The target is a bacterial DUF1415 domain-containing protein. The site spans several helices, strands and loops, and includes both hydrophobic and acidic side chains. A 66-residue minibinder meets it with a helix, several strands and a C-terminal tail. All structures and binding outcomes here come from computational prediction, and none has been measured in an assay.

Target sequence: MSSDEQIILDTERWLEKAVIGLNLCPFAKAVHVKKQVRYRVSDARNIDVLIEHLIKELELLSDADPGKIEMTLLIHPHVLGDFLAYNDFLEIADSVLEELNLNGIFQIASFHPQYQFEGSKPDDIDNYTNRSPYPTLHLLREDSIDKAVEAFPDADVIVDRNIATLRSMGHAGWKKLWE

Starting binder: MLKLVIKYLKKYAEENTDDDELKIYKLKNGYRFQIGDEIFKYKNNRLEQYNGDRYQDFPFLSFLFF

Computed backbone of the complex, before any changes:
């Protein structure tokens, strides 16, 4: 098994066991079951190469039938391993969207092994809503978000529920997901 | 998405401050929200909070949708 295949397998397992299994995103199961999630591993070892790969994946997603590729997880295991650097890069990623005239059509969400919300401690279990096994840029369609918000108008409750779920299971419970 | 952000931040202000109300400033490239001394930036469906040094992700629903 190639390292890229293992990275995709790890990420898919995270989607199945954490995101779907803990119901962190009520909409994730449908796209997963329909095989509408594109997984792509970037071999980038610097920001310039990551930007090139981001551009290519955004163009691919723009040309794709949403029924076949609803979203892309662009996994970059070799660059931006430091979360604060990853967070600072998100402004660059948004600038790429603007330069391609894709702002308002796509957005980029964040997942990272050391994800940390503002005002939290690094070890706070609350951060685990977004802790993927590898640094990942999530390429989303605005249409998909609009449909999700229409279907679930009290979606702000999801954040509080997810935190409660994670606090209830704790770090020990999180570890057991992978056993 | 903006309406959901405003709803969330109003709830945050009620639960996490005594009397501070949400102030909303439309900017050319997004929004600035303020709750007392707390400053937030909203652009491209990402909500961030200023921590005195940088803007950093603040808990919001854009990270929860697939």

Each round makes one or more replacements in the binder and compares the result with the incumbent, the best design so far.

## Round 1: L4M+L61Q+F66L

With L4M+L61Q+F66L, would the binder hold the target more firmly? No, it is predicted to hold about as firmly as before, and the start remains the incumbent.

The binder's last residue, F66, fills a largely hydrophobic pocket that includes target W14, L15, V19, M71, L73 and F111. The smaller leucine only grazes that region, although neighboring F65 picks up target C25 and F111, which may compensate. In the tail, Q61 gives up leucine's packing on target A155 and V159. In the helix, position 4 shifts from target D156 to V149 and A155.

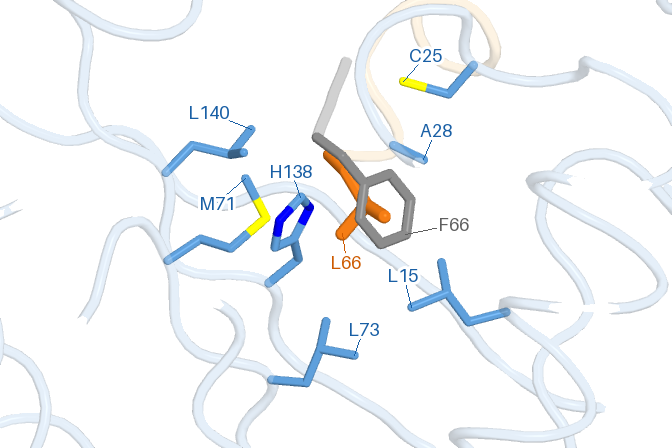
F66L is shown with target L15, C25, M71, L73 and H138, with the old side chain gray, the new one orange and target residues blue. In every panel, a dashed line is a polar contact in that particular model; the discussion ignores those that don't recur across predictions.

## Round 2: Y8I

Does Y8I make the binder less effective? Yes, predicted binding is weaker, so it is discarded.

Y8, in the binder's helix, rests against target D156. The isoleucine variant cannot be placed on the target with confidence, so its contacts are unknown. A shorter, branched side chain may cover this surface less well than a ring.

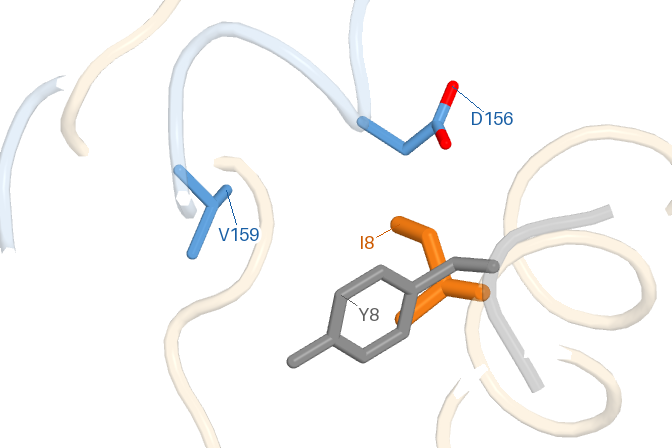
Y8I is shown beside target D156 and V159.

## Round 3: R54L

Would you keep the R54L variant or drop it? Drop it; predicted binding suffers.

From a binder loop, R54 lies against target L84 and forms a salt bridge with D88. Leucine could offer hydrophobic contact but cannot pair with an acid. The variant has no reliable bound structure, and the missing charge is a plausible cause.

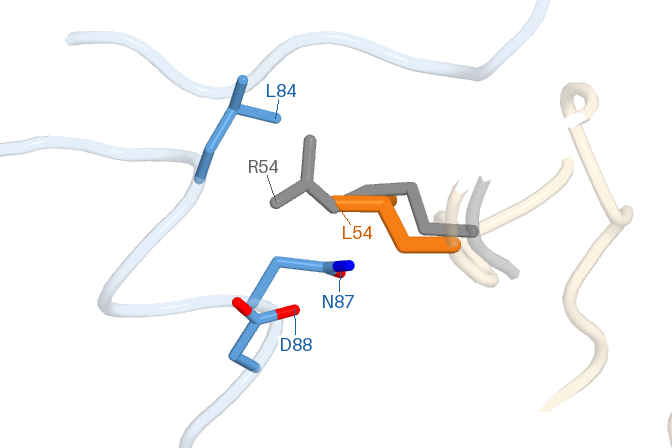
R54L is shown with target L84, N87 and D88.

## Round 4: K41Y+N45H+F66M

Would K41Y+N45H+F66M give a firmer hold? No, the predicted hold is weaker, and the incumbent stays.

K41, on a binder strand, pairs with target E91, while loop residue N45 touches target Q107 and hydrogen bonds to E142. This round removes the lysine's charge, swaps the amide for a ring, and trades the pocket's phenylalanine for a flexible chain. The resulting pose is uncertain, and no single replacement can be blamed.

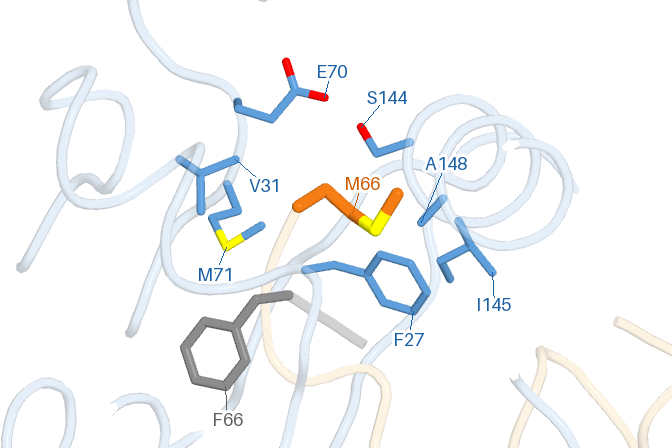
F66M is shown with target F27, V31, M71, I145 and A148.

## Round 5: F65Y

Does F65Y weaken the binder? No, it is predicted to be about equally effective, and it is not carried forward.

F65, in the tail, packs against target I145 and A148. Tyrosine keeps both and adds L140 and V149, but binder D57 and L61 lose contacts elsewhere. The patch seems to accept either aromatic ring, with no net benefit from the hydroxyl.

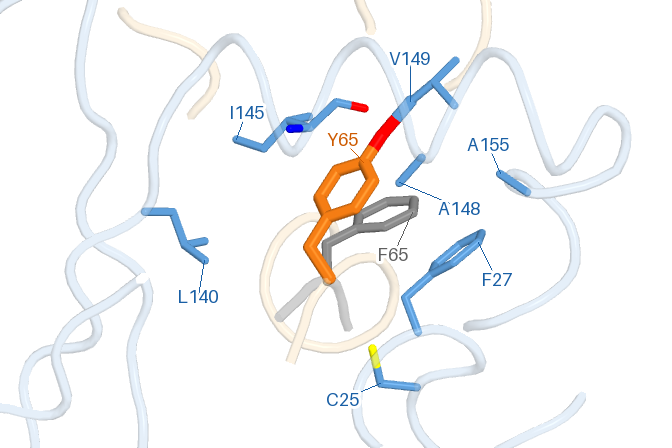
F65Y is shown with target L140, I145, A148 and V149.

## Round 6: Q49K

Is Q49K one to keep or to drop? Keep it; predicted binding improves, and it becomes the incumbent.

Q49, on a binder strand, rests against target E118. Lysine preserves that contact and adds a salt bridge. Placing a positive charge beside the acid probably explains the gain, even though binder N51 loses its hydrogen bond to the same glutamate.

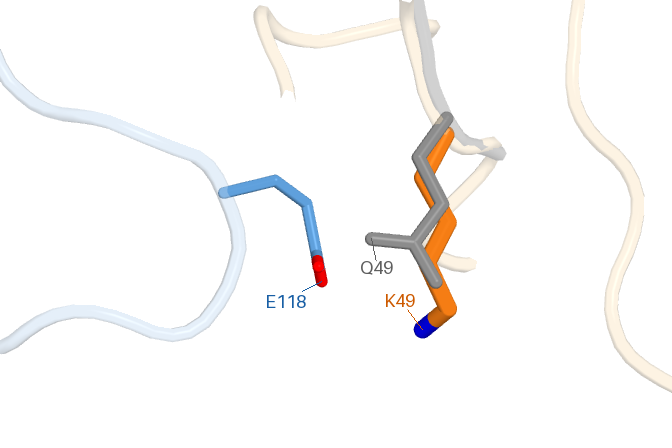
Q49K is shown beside target E118.

## Round 7: N44Y

Would the binder grip more firmly with N44Y? No, the predicted grip is about the same, so N44 stays.

This binder loop residue touches and hydrogen bonds to target D94. Tyrosine still touches D94, reaches on to target E98 and N103, and hydrogen bonds to E98 instead. It may simply exchange one polar interaction for another: a wider footprint need not be a better one.

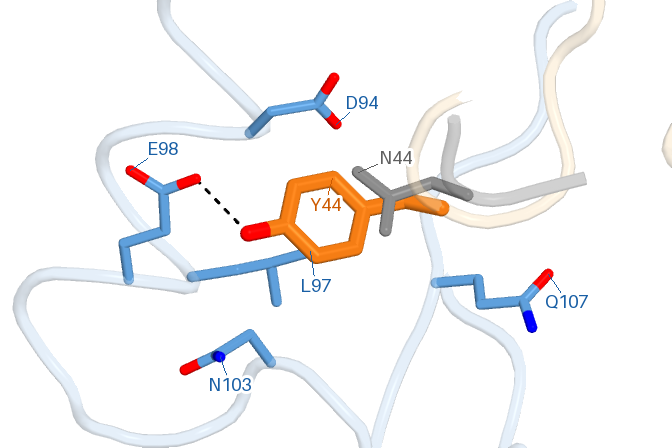
N44Y is shown with target D94, E98 and N103.

## Round 8: K41E+R46Y+F63Y

Does K41E+R46Y+F63Y render the binder less effective? Yes, far less in the prediction, and it is set aside.

Strand residue R46 packs on target L90, forms a salt bridge with D94 and hydrogen bonds to the backbone of I108. Tyrosine cannot supply its charge, and K41E puts an acid where lysine paired with target E91. F63Y adds a hydroxyl to a tail ring lying against target T129, N130, V159 and N162. No dependable pose emerges. Losing positive charge along the acidic helix is a likely cause, though the replacements are not separated.

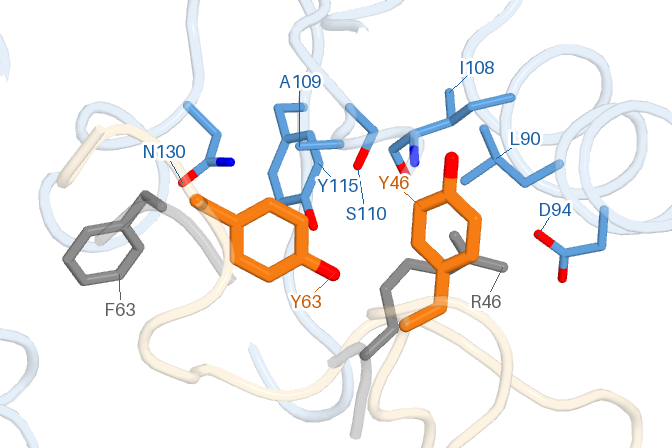
F63Y and R46Y are shown with target L90, D94, I108, S110 and N130.

## Round 9: F63L

Would you keep F63L or drop it? Either way; predicted binding hardly shifts, and the incumbent stands.

Leucine retains the contact with target T129, leaves N130, V159 and N162, and meets F117. Binder N45 also regains a hydrogen bond to target E142. Position 63 apparently does not need an aromatic ring.

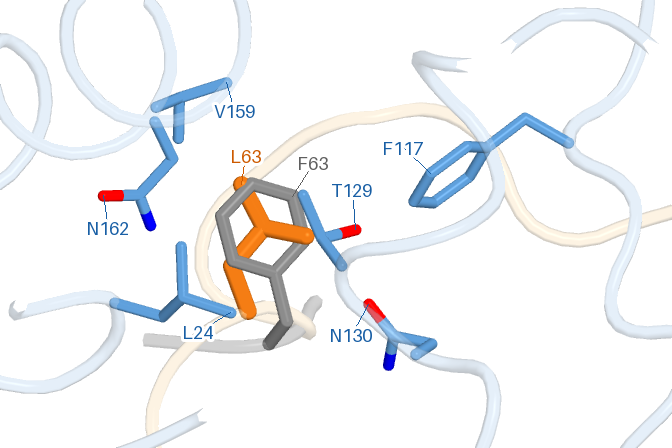
F63L is shown with target F117, T129, N130, V159 and N162.

## Round 10: Q56I+F58Y

With Q56I+F58Y, would the binder hold on more firmly? Yes, the predicted hold is firmer, and the pair joins the incumbent.

Isoleucine gives up glutamine's hydrogen bond to the backbone of target Q116 but still packs on E118. Its branched side chain favors strands and may steady the one it sits in. Just beyond, F58 only brushes target F117 and E118, whereas tyrosine packs against F117. Contacts shift elsewhere too, including loss of the binder's K49 salt bridge, so the source of the gain is unclear.

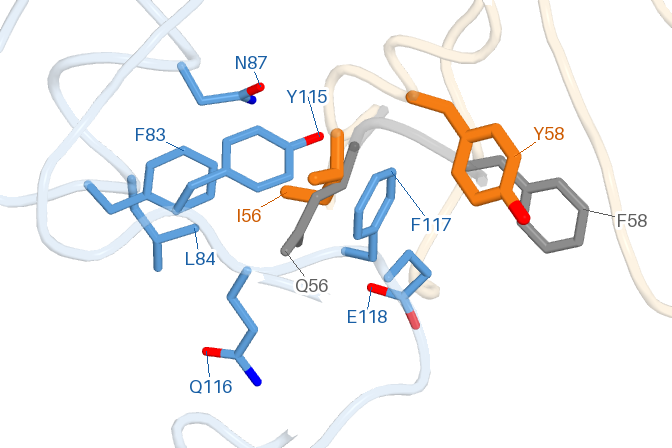
Q56I and F58Y are shown with target Q116, F117 and E118.

## Round 11: N51V+F60H+F65M

Does N51V+F60H+F65M make for a less effective binder? Yes, predicted binding is much weaker, and none is retained.

In the incumbent, loop residue N51 touches target E118, F60 lies on target D156 and V159, and F65 covers target F27, I145, A148 and V149. The variant cannot be positioned reliably. Exchanging the tail's phenylalanines for a more polar ring and a flexible chain could loosen its packing, but N51V may also contribute.

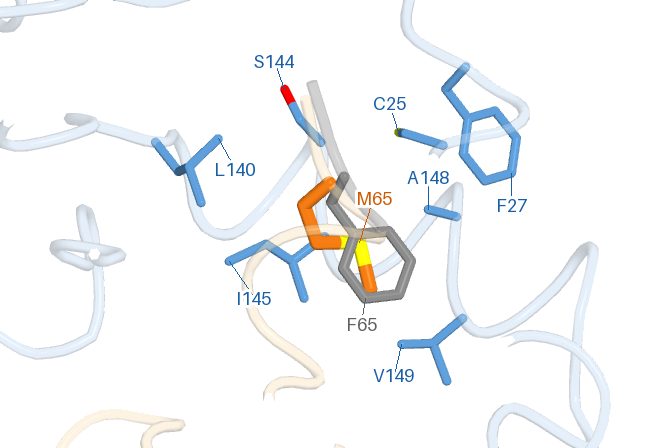
F65M is shown with target F27, I145, A148 and V149.

## Round 12: D57Q

Should D57Q be kept or dropped? Either way; predicted binding is about unchanged, so D57 stays.

This strand residue packs on target L90 and hydrogen bonds to N87, S110 and Y115. Glutamine loses the bonds to S110 and Y115, but packs on Y115, adds a bond to N87 and pairs backbone to backbone with target E118. Meanwhile, binder K11 loses its salt bridges. The gains and losses seem to cancel.

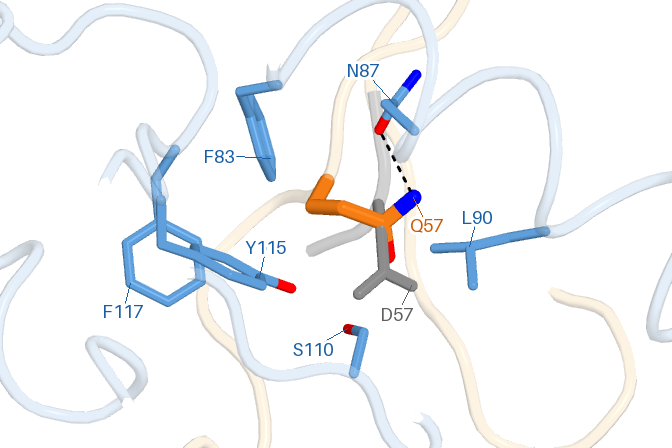
D57Q is shown with target N87, L90, S110 and Y115.

## Round 13: R46G+K49P

Would R46G+K49P tighten the hold? No, the predicted hold is far weaker, and the incumbent is unchanged.

Both positions lie on the same binder strand. Glycine removes the arginine that engages target L90, D94 and I108, and proline removes the lysine beside target E118. Both new residues also tend to destabilize strands. With no trustworthy pose, lost contacts cannot be distinguished from a damaged fold.

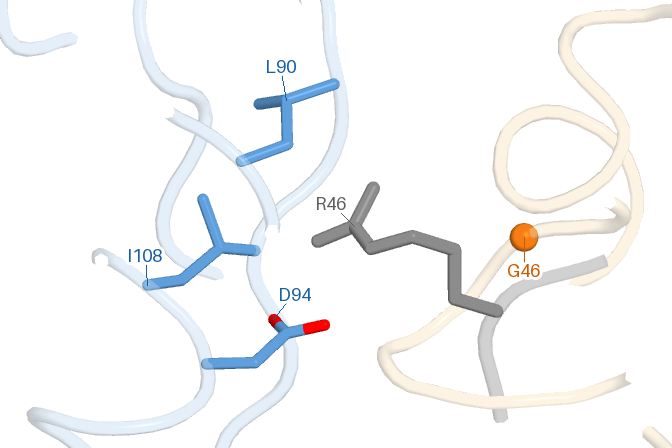
R46G, laid onto the earlier design's pose, is shown with target L90, D94 and I108.

## Round 14: D57Q+L61V+F63E

Does D57Q+L61V+F63E leave the binder less effective? No, it is predicted to be far more effective and becomes the incumbent.

Q57 again packs on target L90 and Y115 and pairs with the backbone of E118. V61 keeps leucine's contact with target A155 and adds I158. E63 gives up phenylalanine's packing on target F111, T129 and N162 and hydrogen bonds to S110, a former partner of binder D57.

Because D57Q alone made little difference, the gain appears to need one or both tail replacements, perhaps together with Q57. One reading is that E63 takes over as the acid accepting a hydrogen bond from the serine.

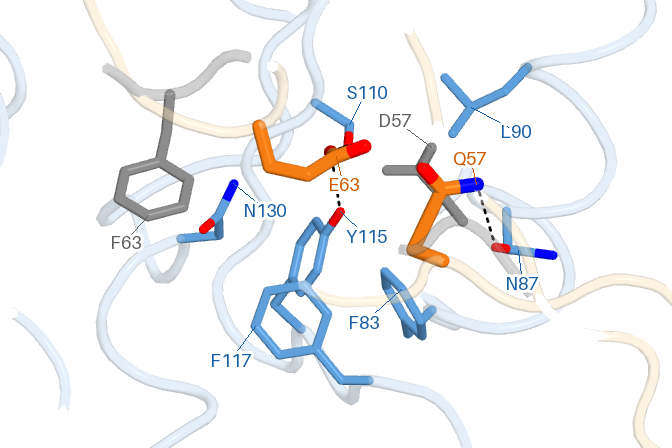
D57Q and F63E are shown with target N87, L90, S110, Y115 and N130.

## Round 15: K7E+F66R

Would you keep K7E+F66R or drop it? Drop it; predicted binding suffers greatly.

K7, in the binder's helix, forms a salt bridge with target D154. Glutamate makes no lasting contact, as might be expected between like charges. F66 packs only on target C25 in this incumbent's model, and R66 instead makes a backbone hydrogen bond to target H138. Arginine's charge seems ill suited to the hydrophobic pocket nearby, but either replacement could drive the loss.

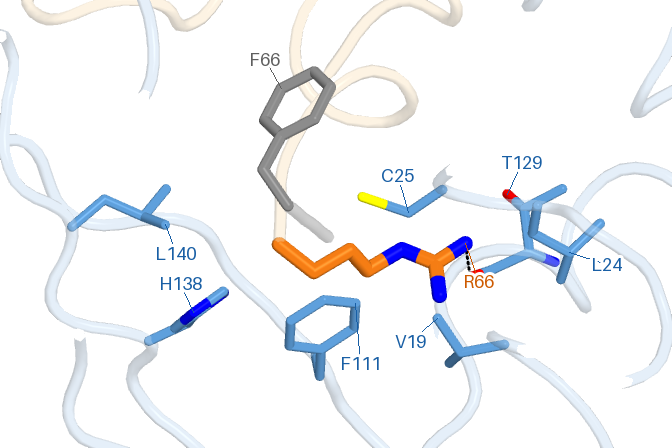
F66R is shown with target V19, C25, F111 and H138.

## Round 16: Y58F

Would Y58F give the binder a firmer hold? Yes, the predicted hold is firmer, and the replacement is adopted.

It restores the original loop residue. By now Y58 only skims target F117 and E118, and phenylalanine does the same, so local contacts do not explain the gain. Elsewhere, binder L4 and V61 pick up target D156. The result hints that Q56I carried round 10, although the surrounding sequence has since changed.

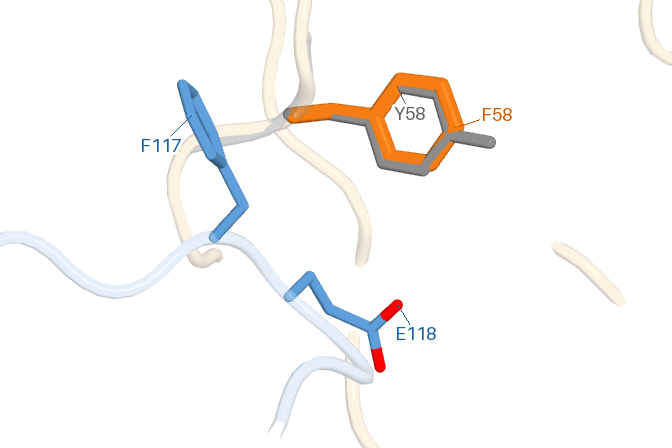
Y58F is shown with target F117 and E118.

## The resulting design

The best design carries Q49K+Q56I+D57Q+L61V+F63E. It is predicted to bind far better than the start, with a confidently modelled interface.

Final binder: MLKLVIKYLKKYAEENTDDDELKIYKLKNGYRFQIGDEIFKYKNNRLEKYNGDRYIQFPFVSELFF

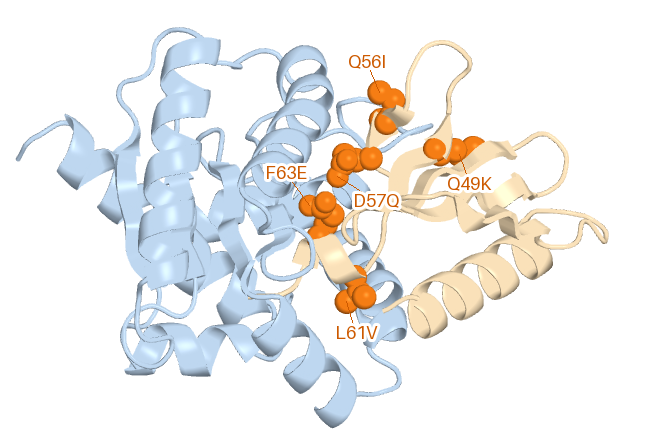
The final complex is shown with the target pale blue, the binder pale orange and side chains that differ from the start as orange spheres.

## What this target wants

The predictions favor positive side chains facing the target's acids. Binder K7 and K11 meet target D154, D156 and D160, while binder K41, K43, R46, K49 and R54 meet target E91, E98, D94, E118 and D88, respectively. The evidence is most direct at positions 49 and 54, which were changed alone.

They also favor aromatic packing, with binder Y8 against target D156 and V159, F65 over target I145 and A148, and F66 in the pocket around target W14 and F111. Tyrosine serves equally at 65, while 66 was never changed alone. Between the strands and the tail's end, the preferred combination is I56, Q57, F58, V61 and E63, with Q57 and E63 hydrogen bonding to target S110 in the final model.

The predictions argue against removing or reversing the positive charges and against shrinking Y8 to isoleucine. Less directly, they discourage glycine or proline in the contacting strand and a charge at position 66.